The surface that this antibody covered was mostly helical, with charged and polar side chains set among a few hydrophobic ones. It belonged to a stress responsive protein from Clostridia, possibly a single domain of it.

The target had this sequence: MLKHIVLYKLNEEGLKNLDKIKNNFLSMRGKIDGLLSVECGADVLKSERSFDFALVCEFENLESFKAYKTHPVHLPVKEYMHTVVESSKSCDFIE

The binder, an Fv with a heavy chain (HC) and a light chain (LC), started as: VH: EVQLVESGGNLVQPGGSLRLSCEVSGFTFDDHVSSWVRQAPGQGLEWLSIILNPKKKNYAESVKDRFTISRPDSKNTLYLQMNSLRAEDTGTYFCARTDFEDFKLKSVWGQGTTVTVSS VL: DIQMTQSPSSLSASVGDRVTITCQASQDIDVYLNWYQQKPGKAPKLLIYGASALETGVSSKFSGSGSGTHFTLTISSLQPEDIATYYCQQKKSKRQSFGGGTKVEIK

Computed backbone of the complex, before any changes:
Amino acid sequence: MLKHIVLYKLNEEGLKNLDKIKNNFLSMRGKIDGLLSVECGADVLKSERSFDFALVCEFENLESFKAYKTHPVHLPVKEYMHTVVESSKSCDFIE
Amino acid sequence: EVQLVESGGNLVQPGGSLRLSCEVSGFTFDDHVSSWVRQAPGQGLEWLSIILNPKKKNYAESVKDRFTISRPDSKNTLYLQMNSLRAEDTGTYFCARTDFEDFKLKSVWGQGTTVTVSS
Amino acid sequence: DIQMTQSPSSLSASVGDRVTITCQASQDIDVYLNWYQQKPGKAPKLLIYGASALETGVSSKFSGSGSGTHFTLTISSLQPEDIATYYCQQKKSKRQSFGGGTKVEIK
């Protein structure tokens, strides 16, 4: 099982559209083979070291994750995120 | 159905100015990006500018000090202010818009407006 | 800026042929690449975004692939209505760019 974690810093447009970002990611549930879970949300603590939004996905394996990157359900979500993200950090690990 | 119509193309002398307009009609979404692309006669497409929001605009190096993209009405009209025009600015100017609908995107192009820079 | 090198610059093929057009980026652009079709006297039409996702209403005869720096557009069976110039466009960087185009003709 592969866990994919991304932390986003958003621009002003992204900060105005947190619900849309969340709903876009959640819309992928059940539509991509090998994508086992999608969790995401806006940061609630807003500390100095906080990011603005987090995505946590679980995949069956590395092959499922590679297929996800180019999956037609994921790509429009990725396109929108590209317009609203200032920067991001990620960690991908296998349990 | 969303439609884009460009206007303002004209014959102008080198050093002159023009303002192009792109009007949007039909149902639209607030979340969108808009851009200008030009095509010199017999040549390929050249990206010129994009506006994501009033504070996030980007320009091709060839036009960055001469052209200004704006969207003051936010939803209905896109502008390209072109100053210090040169012969190489001659071509057809297209506006393009990408709307982000829930879970999908939709891309629309206008039919273009012709700019001729000639003495 | 990111240079997009498109090849071939033109091609001529028979009806029914499988046609492949390539695009090379001077830097890694992930999957932030679009393919457009432009017929003479018309505006460009988006075929593929995200390197491989079909735009709504576009025929599945068109397919895209690639990531990073090497990308392809494939027309599975060339027909007369596919006579056009095809362009790739990178949207990774703040300054976007098009490839030089590929004119496709029927023999």

Nothing was tested at the bench, so the structures and all effects on binding were a model's predictions. Positions were numbered sequentially along each chain, not by an antibody scheme.

At the outset, the HC lay over target K20 to S27 and reached E79, Y80 and T83, while the LC covered the target from L75 to H82. This was the first working design, the best so far, against which swaps were compared.

We began with HC K to H at position 56, which ranked far worse. The lysine, in CDR-H2, had only grazed target N11 and T83, yet with histidine the model could not place the antibody reliably. Such faint contacts did not explain the loss.

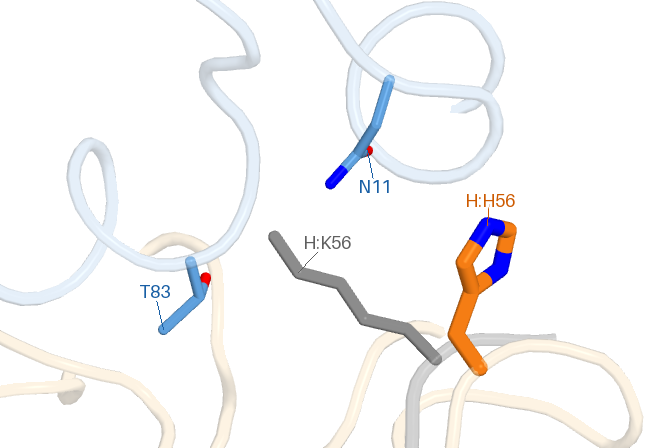
HC K to H at position 56, overlaid on the earlier pose near target N11 and T83, with the old side chain gray, the new one orange and target residues blue. Dashes in these pictures mark polar contacts in a single prediction; the discussion ignores those that don't recur across predictions.

LC Y to L at position 49 also ranked far worse. This framework tyrosine had rested against target P76 and E79, and leucine left no dependable pose. Aromatic rings stack well on proline, and a branched side chain probably could not supply that flat face.

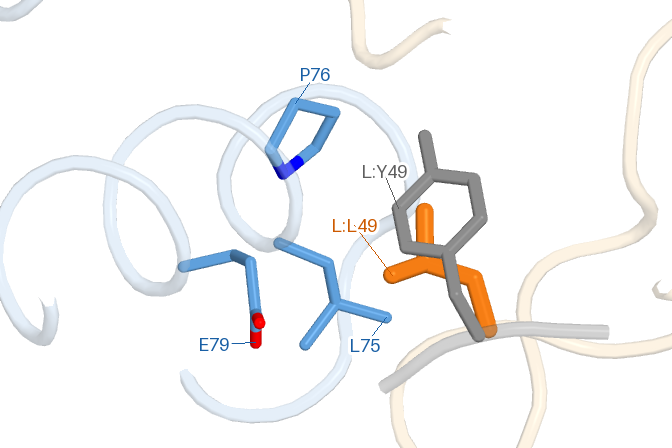
LC Y to L at position 49, beside target L75, P76 and E79.

Next door in CDR-L2, LC G to A at position 50 left the ranking about level. Glycine had brushed target L75 and E79. Alanine's methyl group settled against L75, but LC Y49 lost its packing on E79, so gain and loss may have cancelled.

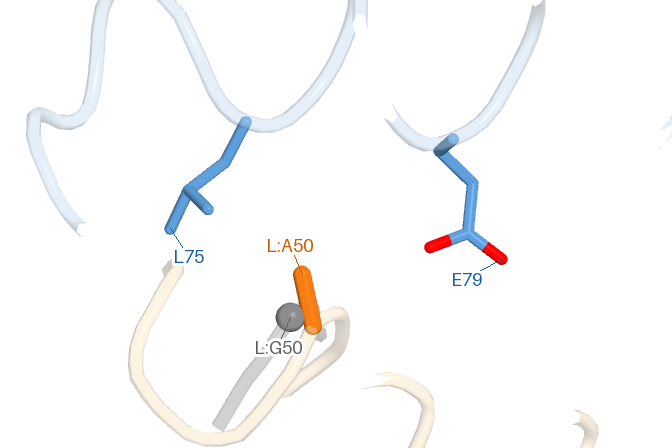
LC G to A at position 50, near target L75 and E79.

With HC L to I at position 105, the design ranked far worse. The CDR-H3 leucine had leaned on target E79, and its isomer gave no trustworthy complex. Isoleucine branches closer to the backbone, which suggested that shape mattered here beyond hydrophobicity.

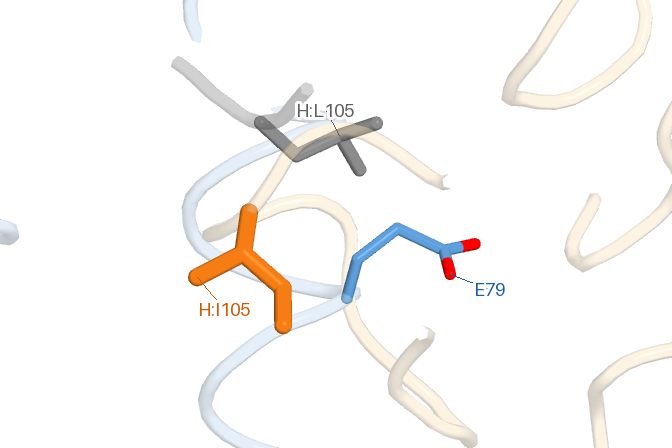
HC L to I at position 105, overlaid on the earlier pose by target E79.

LC Y to F at position 32 ranked about the same. Either ring packed against target K78 and H82 from CDR-L1, so the hydroxyl appeared dispensable. The working design kept its tyrosine.

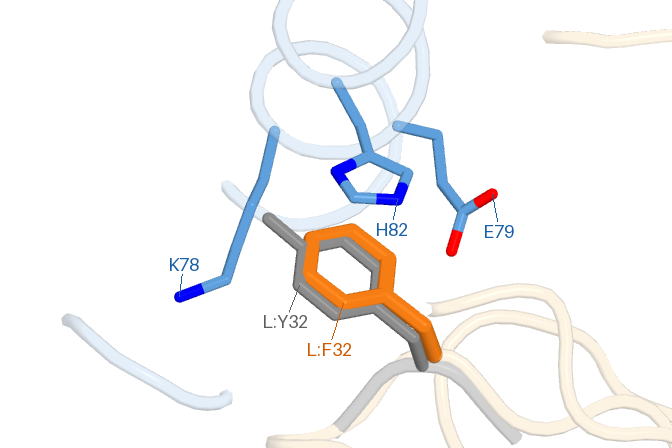
LC Y to F at position 32, with target K78, E79 and H82.

One design combined LC swaps of Y to N at position 32, Y to N at position 49 and G to F at position 50, and ranked far worse. Its placement was uncertain. It had lost the rings lying on target K78, H82, P76 and E79, and added bulk near L75. Any of these changes could have been responsible.

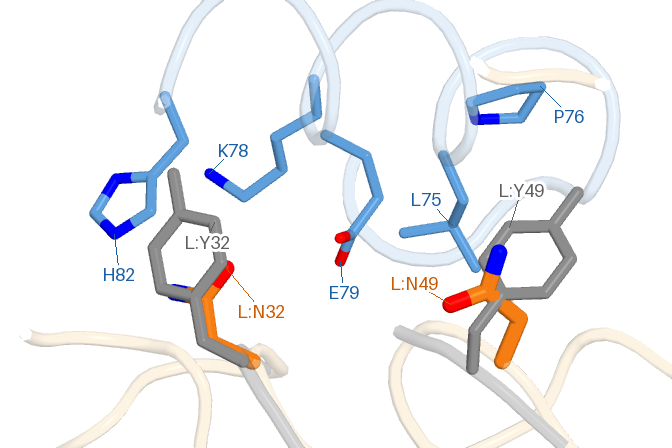
LC Y to N at positions 32 and 49, overlaid on the earlier pose with target L75, P76, K78, E79 and H82.

On its own, LC Y to K at position 49 ranked far worse too. Lysine might have paired with target E79, but no convincing pose emerged. As with leucine, the likely problem was the missing ring against P76 and E79.

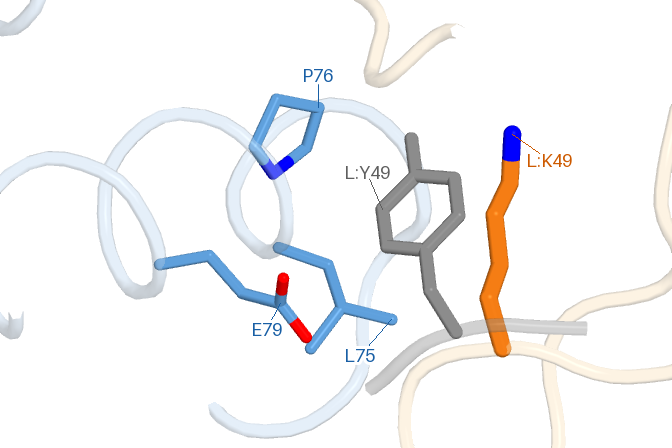
LC Y to K at position 49, beside target L75, P76 and E79.

Then came HC V to Y at position 33, HC F to P at position 100 and LC Y to D at position 32, which together ranked far worse. HC V33 had touched target T83, and LC Y32 had covered K78 and H82. HC F100 had packed against E79, Y80 and T83 while its backbone hydrogen-bonded to K20. With all of them altered, the model settled on no reliable arrangement, and blame could not be divided.

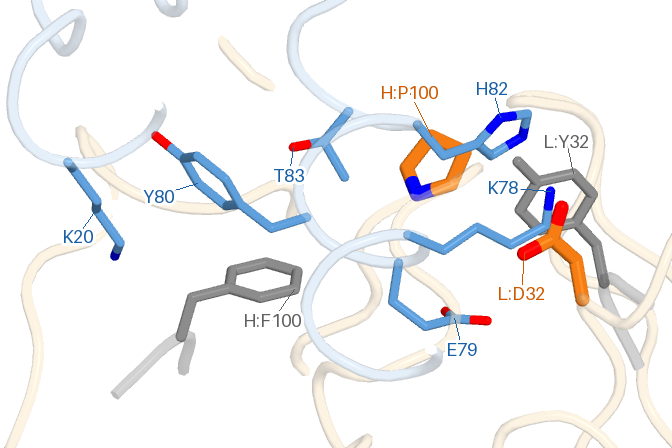
HC F to P at position 100 and LC Y to D at position 32, overlaid on the earlier pose with target K20, K78, E79, Y80, H82 and T83.

Swapping HC L to N at position 52 made little difference to the ranking. Leucine had packed against target T83, which asparagine scarcely reached. That CDR-H2 contact seemed to contribute little, and leucine stayed.

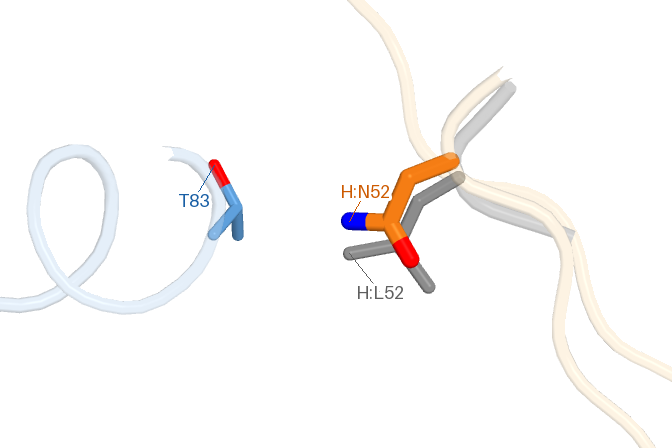
HC L to N at position 52, near target T83.

HC D to L at position 102 ranked better and became the working design. The CDR-H3 aspartate had made no lasting contact, whereas leucine packed against target S27. Its neighbour, HC F103, left target N24 and gained M28, K31 and V73. Replacing an unpaired charge plausibly let the loop settle onto more hydrophobic surface.

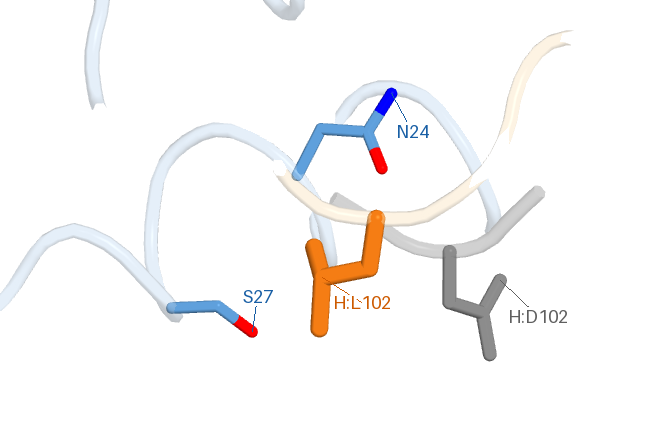
HC D to L at position 102, with target N24 and S27.

On that background, LC V to T at position 31 ranked better and was carried forward. Valine had simply packed against target K78, while the similarly shaped threonine hydrogen-bonded to it. Giving the lysine a polar partner in CDR-L1 was the likely benefit.

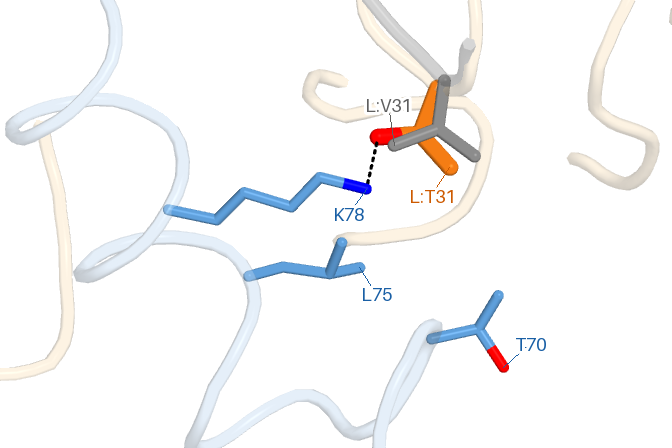
LC V to T at position 31, with target T70, L75 and K78.

The combination of HC L to T at position 102, HC K to F at position 104 and LC K to S at position 92 ranked far worse. In the working design, HC L102 lay against target N24 and S27, HC K104 skimmed P76, and the backbone of LC K92 hydrogen-bonded to H82. The variant had no credible pose, and no single swap could be held accountable.

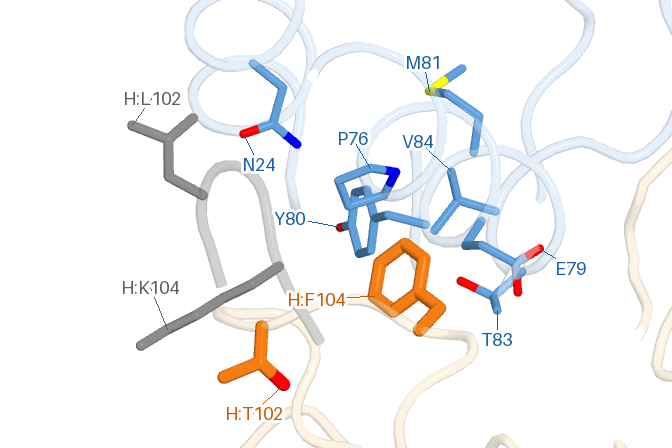
HC K to F at position 104 and L to T at position 102, overlaid on the earlier pose with target residues including N24, P76, E79 and Y80.

HC swaps of D to N at position 31, L to I at position 52 and K to N at position 56 ranked better as a set, and all entered the working design. In CDR-H1, aspartate had formed a salt bridge with target K20 but sat near the like-charged E13. Asparagine gave up both interactions, kept the packing on K20 and Y80, and hydrogen-bonded to N17. HC I52 touched target E13 as well as T83. HC K56, by then salt-bridged to target E86, became an asparagine that just brushed N11, so lysine was not indispensable there. Relief of charge repulsion may have helped, but no swap's share was isolated.

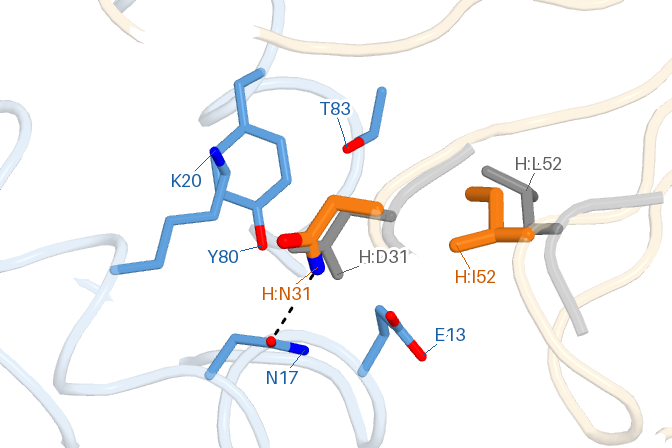
HC D to N at position 31 and L to I at position 52, with target E13, N17, K20, Y80 and T83.

HC K to Y at position 104 ranked far worse, and the pose became unreliable. The lysine had only skimmed target P76, so lost contact was a poor explanation. Both designs with a ring here had fared badly, perhaps because it disturbed CDR-H3.

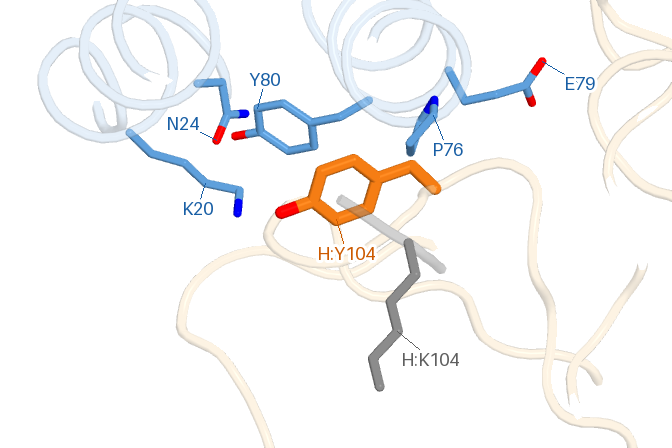
HC K to Y at position 104, overlaid on the earlier pose with target K20, N24, P76, E79 and Y80.

The design with HC F to V at position 103 ranked worse. Phenylalanine had spanned target S27, M28, K31, V73 and V77, while valine made only glancing contact with N24, S27 and P76. It was apparently too short to fill this partly hydrophobic patch.

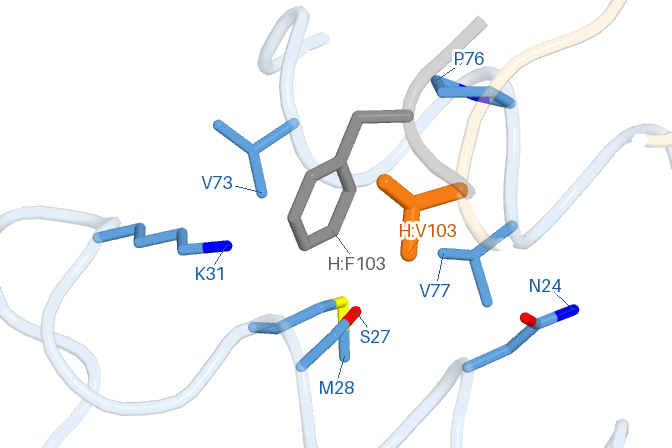
HC F to V at position 103, with target N24, S27, M28, K31, V73, P76 and V77.

For HC N to H at position 53, the ranking barely moved. A hydrogen bond to target E13 gave way to packing on E12, and HC I52 lost touch with T83. The exchange looked roughly even, and asparagine stayed.

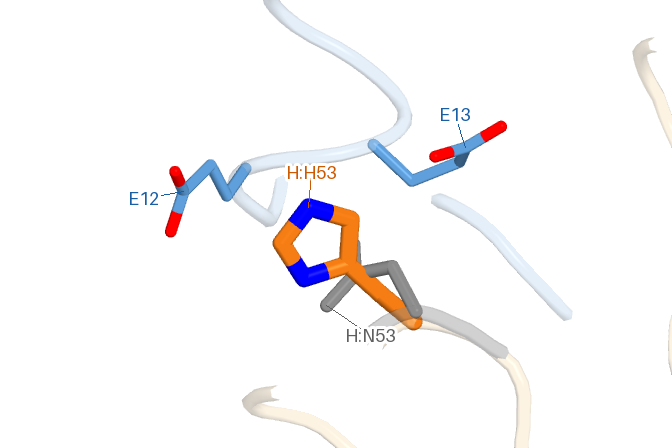
HC N to H at position 53, near target E12 and E13.

The best design overall therefore carried HC N31, I52, N56 and L102 together with LC T31. It ranked far better than the start, with a confidently predicted interface.

Its sequence was: VH: EVQLVESGGNLVQPGGSLRLSCEVSGFTFDNHVSSWVRQAPGQGLEWLSIIINPKNKNYAESVKDRFTISRPDSKNTLYLQMNSLRAEDTGTYFCARTDFELFKLKSVWGQGTTVTVSS VL: DIQMTQSPSSLSASVGDRVTITCQASQDIDTYLNWYQQKPGKAPKLLIYGASALETGVSSKFSGSGSGTHFTLTISSLQPEDIATYYCQQKKSKRQSFGGGTKVEIK

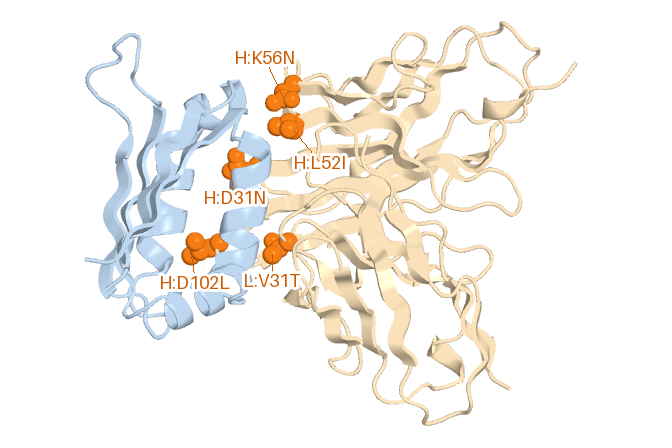
The final complex, with the target pale blue, the binder pale orange and side chains that differ from the start as orange spheres.

So what did this target want? The predictions favored a hydrophobic CDR-H3, with leucine at HC 102 against target S27, a large ring at HC 103 reaching M28, V73 and V77, and leucine at HC 105 on E79. HC F100 lay across target E79, Y80 and T83, though it was never changed alone. On the LC, they favored tyrosine at 49 over target P76 and either tyrosine or phenylalanine at 32 against K78 and H82.

Around that core, the preferred partners were polar: threonine at LC 31 for target K78 and, within a combined swap, asparagine at HC 31 for N17. The final model also had salt bridges from LC D30 to target K78 and LC K94 to E86, and backbone hydrogen bonds from LC K91 and K92 to H82. LC 50 and HC 52 and 53 tolerated the alternatives tried. The predictions argued against removing the ring at LC 49, shrinking HC 103, or placing isoleucine at HC 105, an aromatic at HC 104 or histidine at HC 56.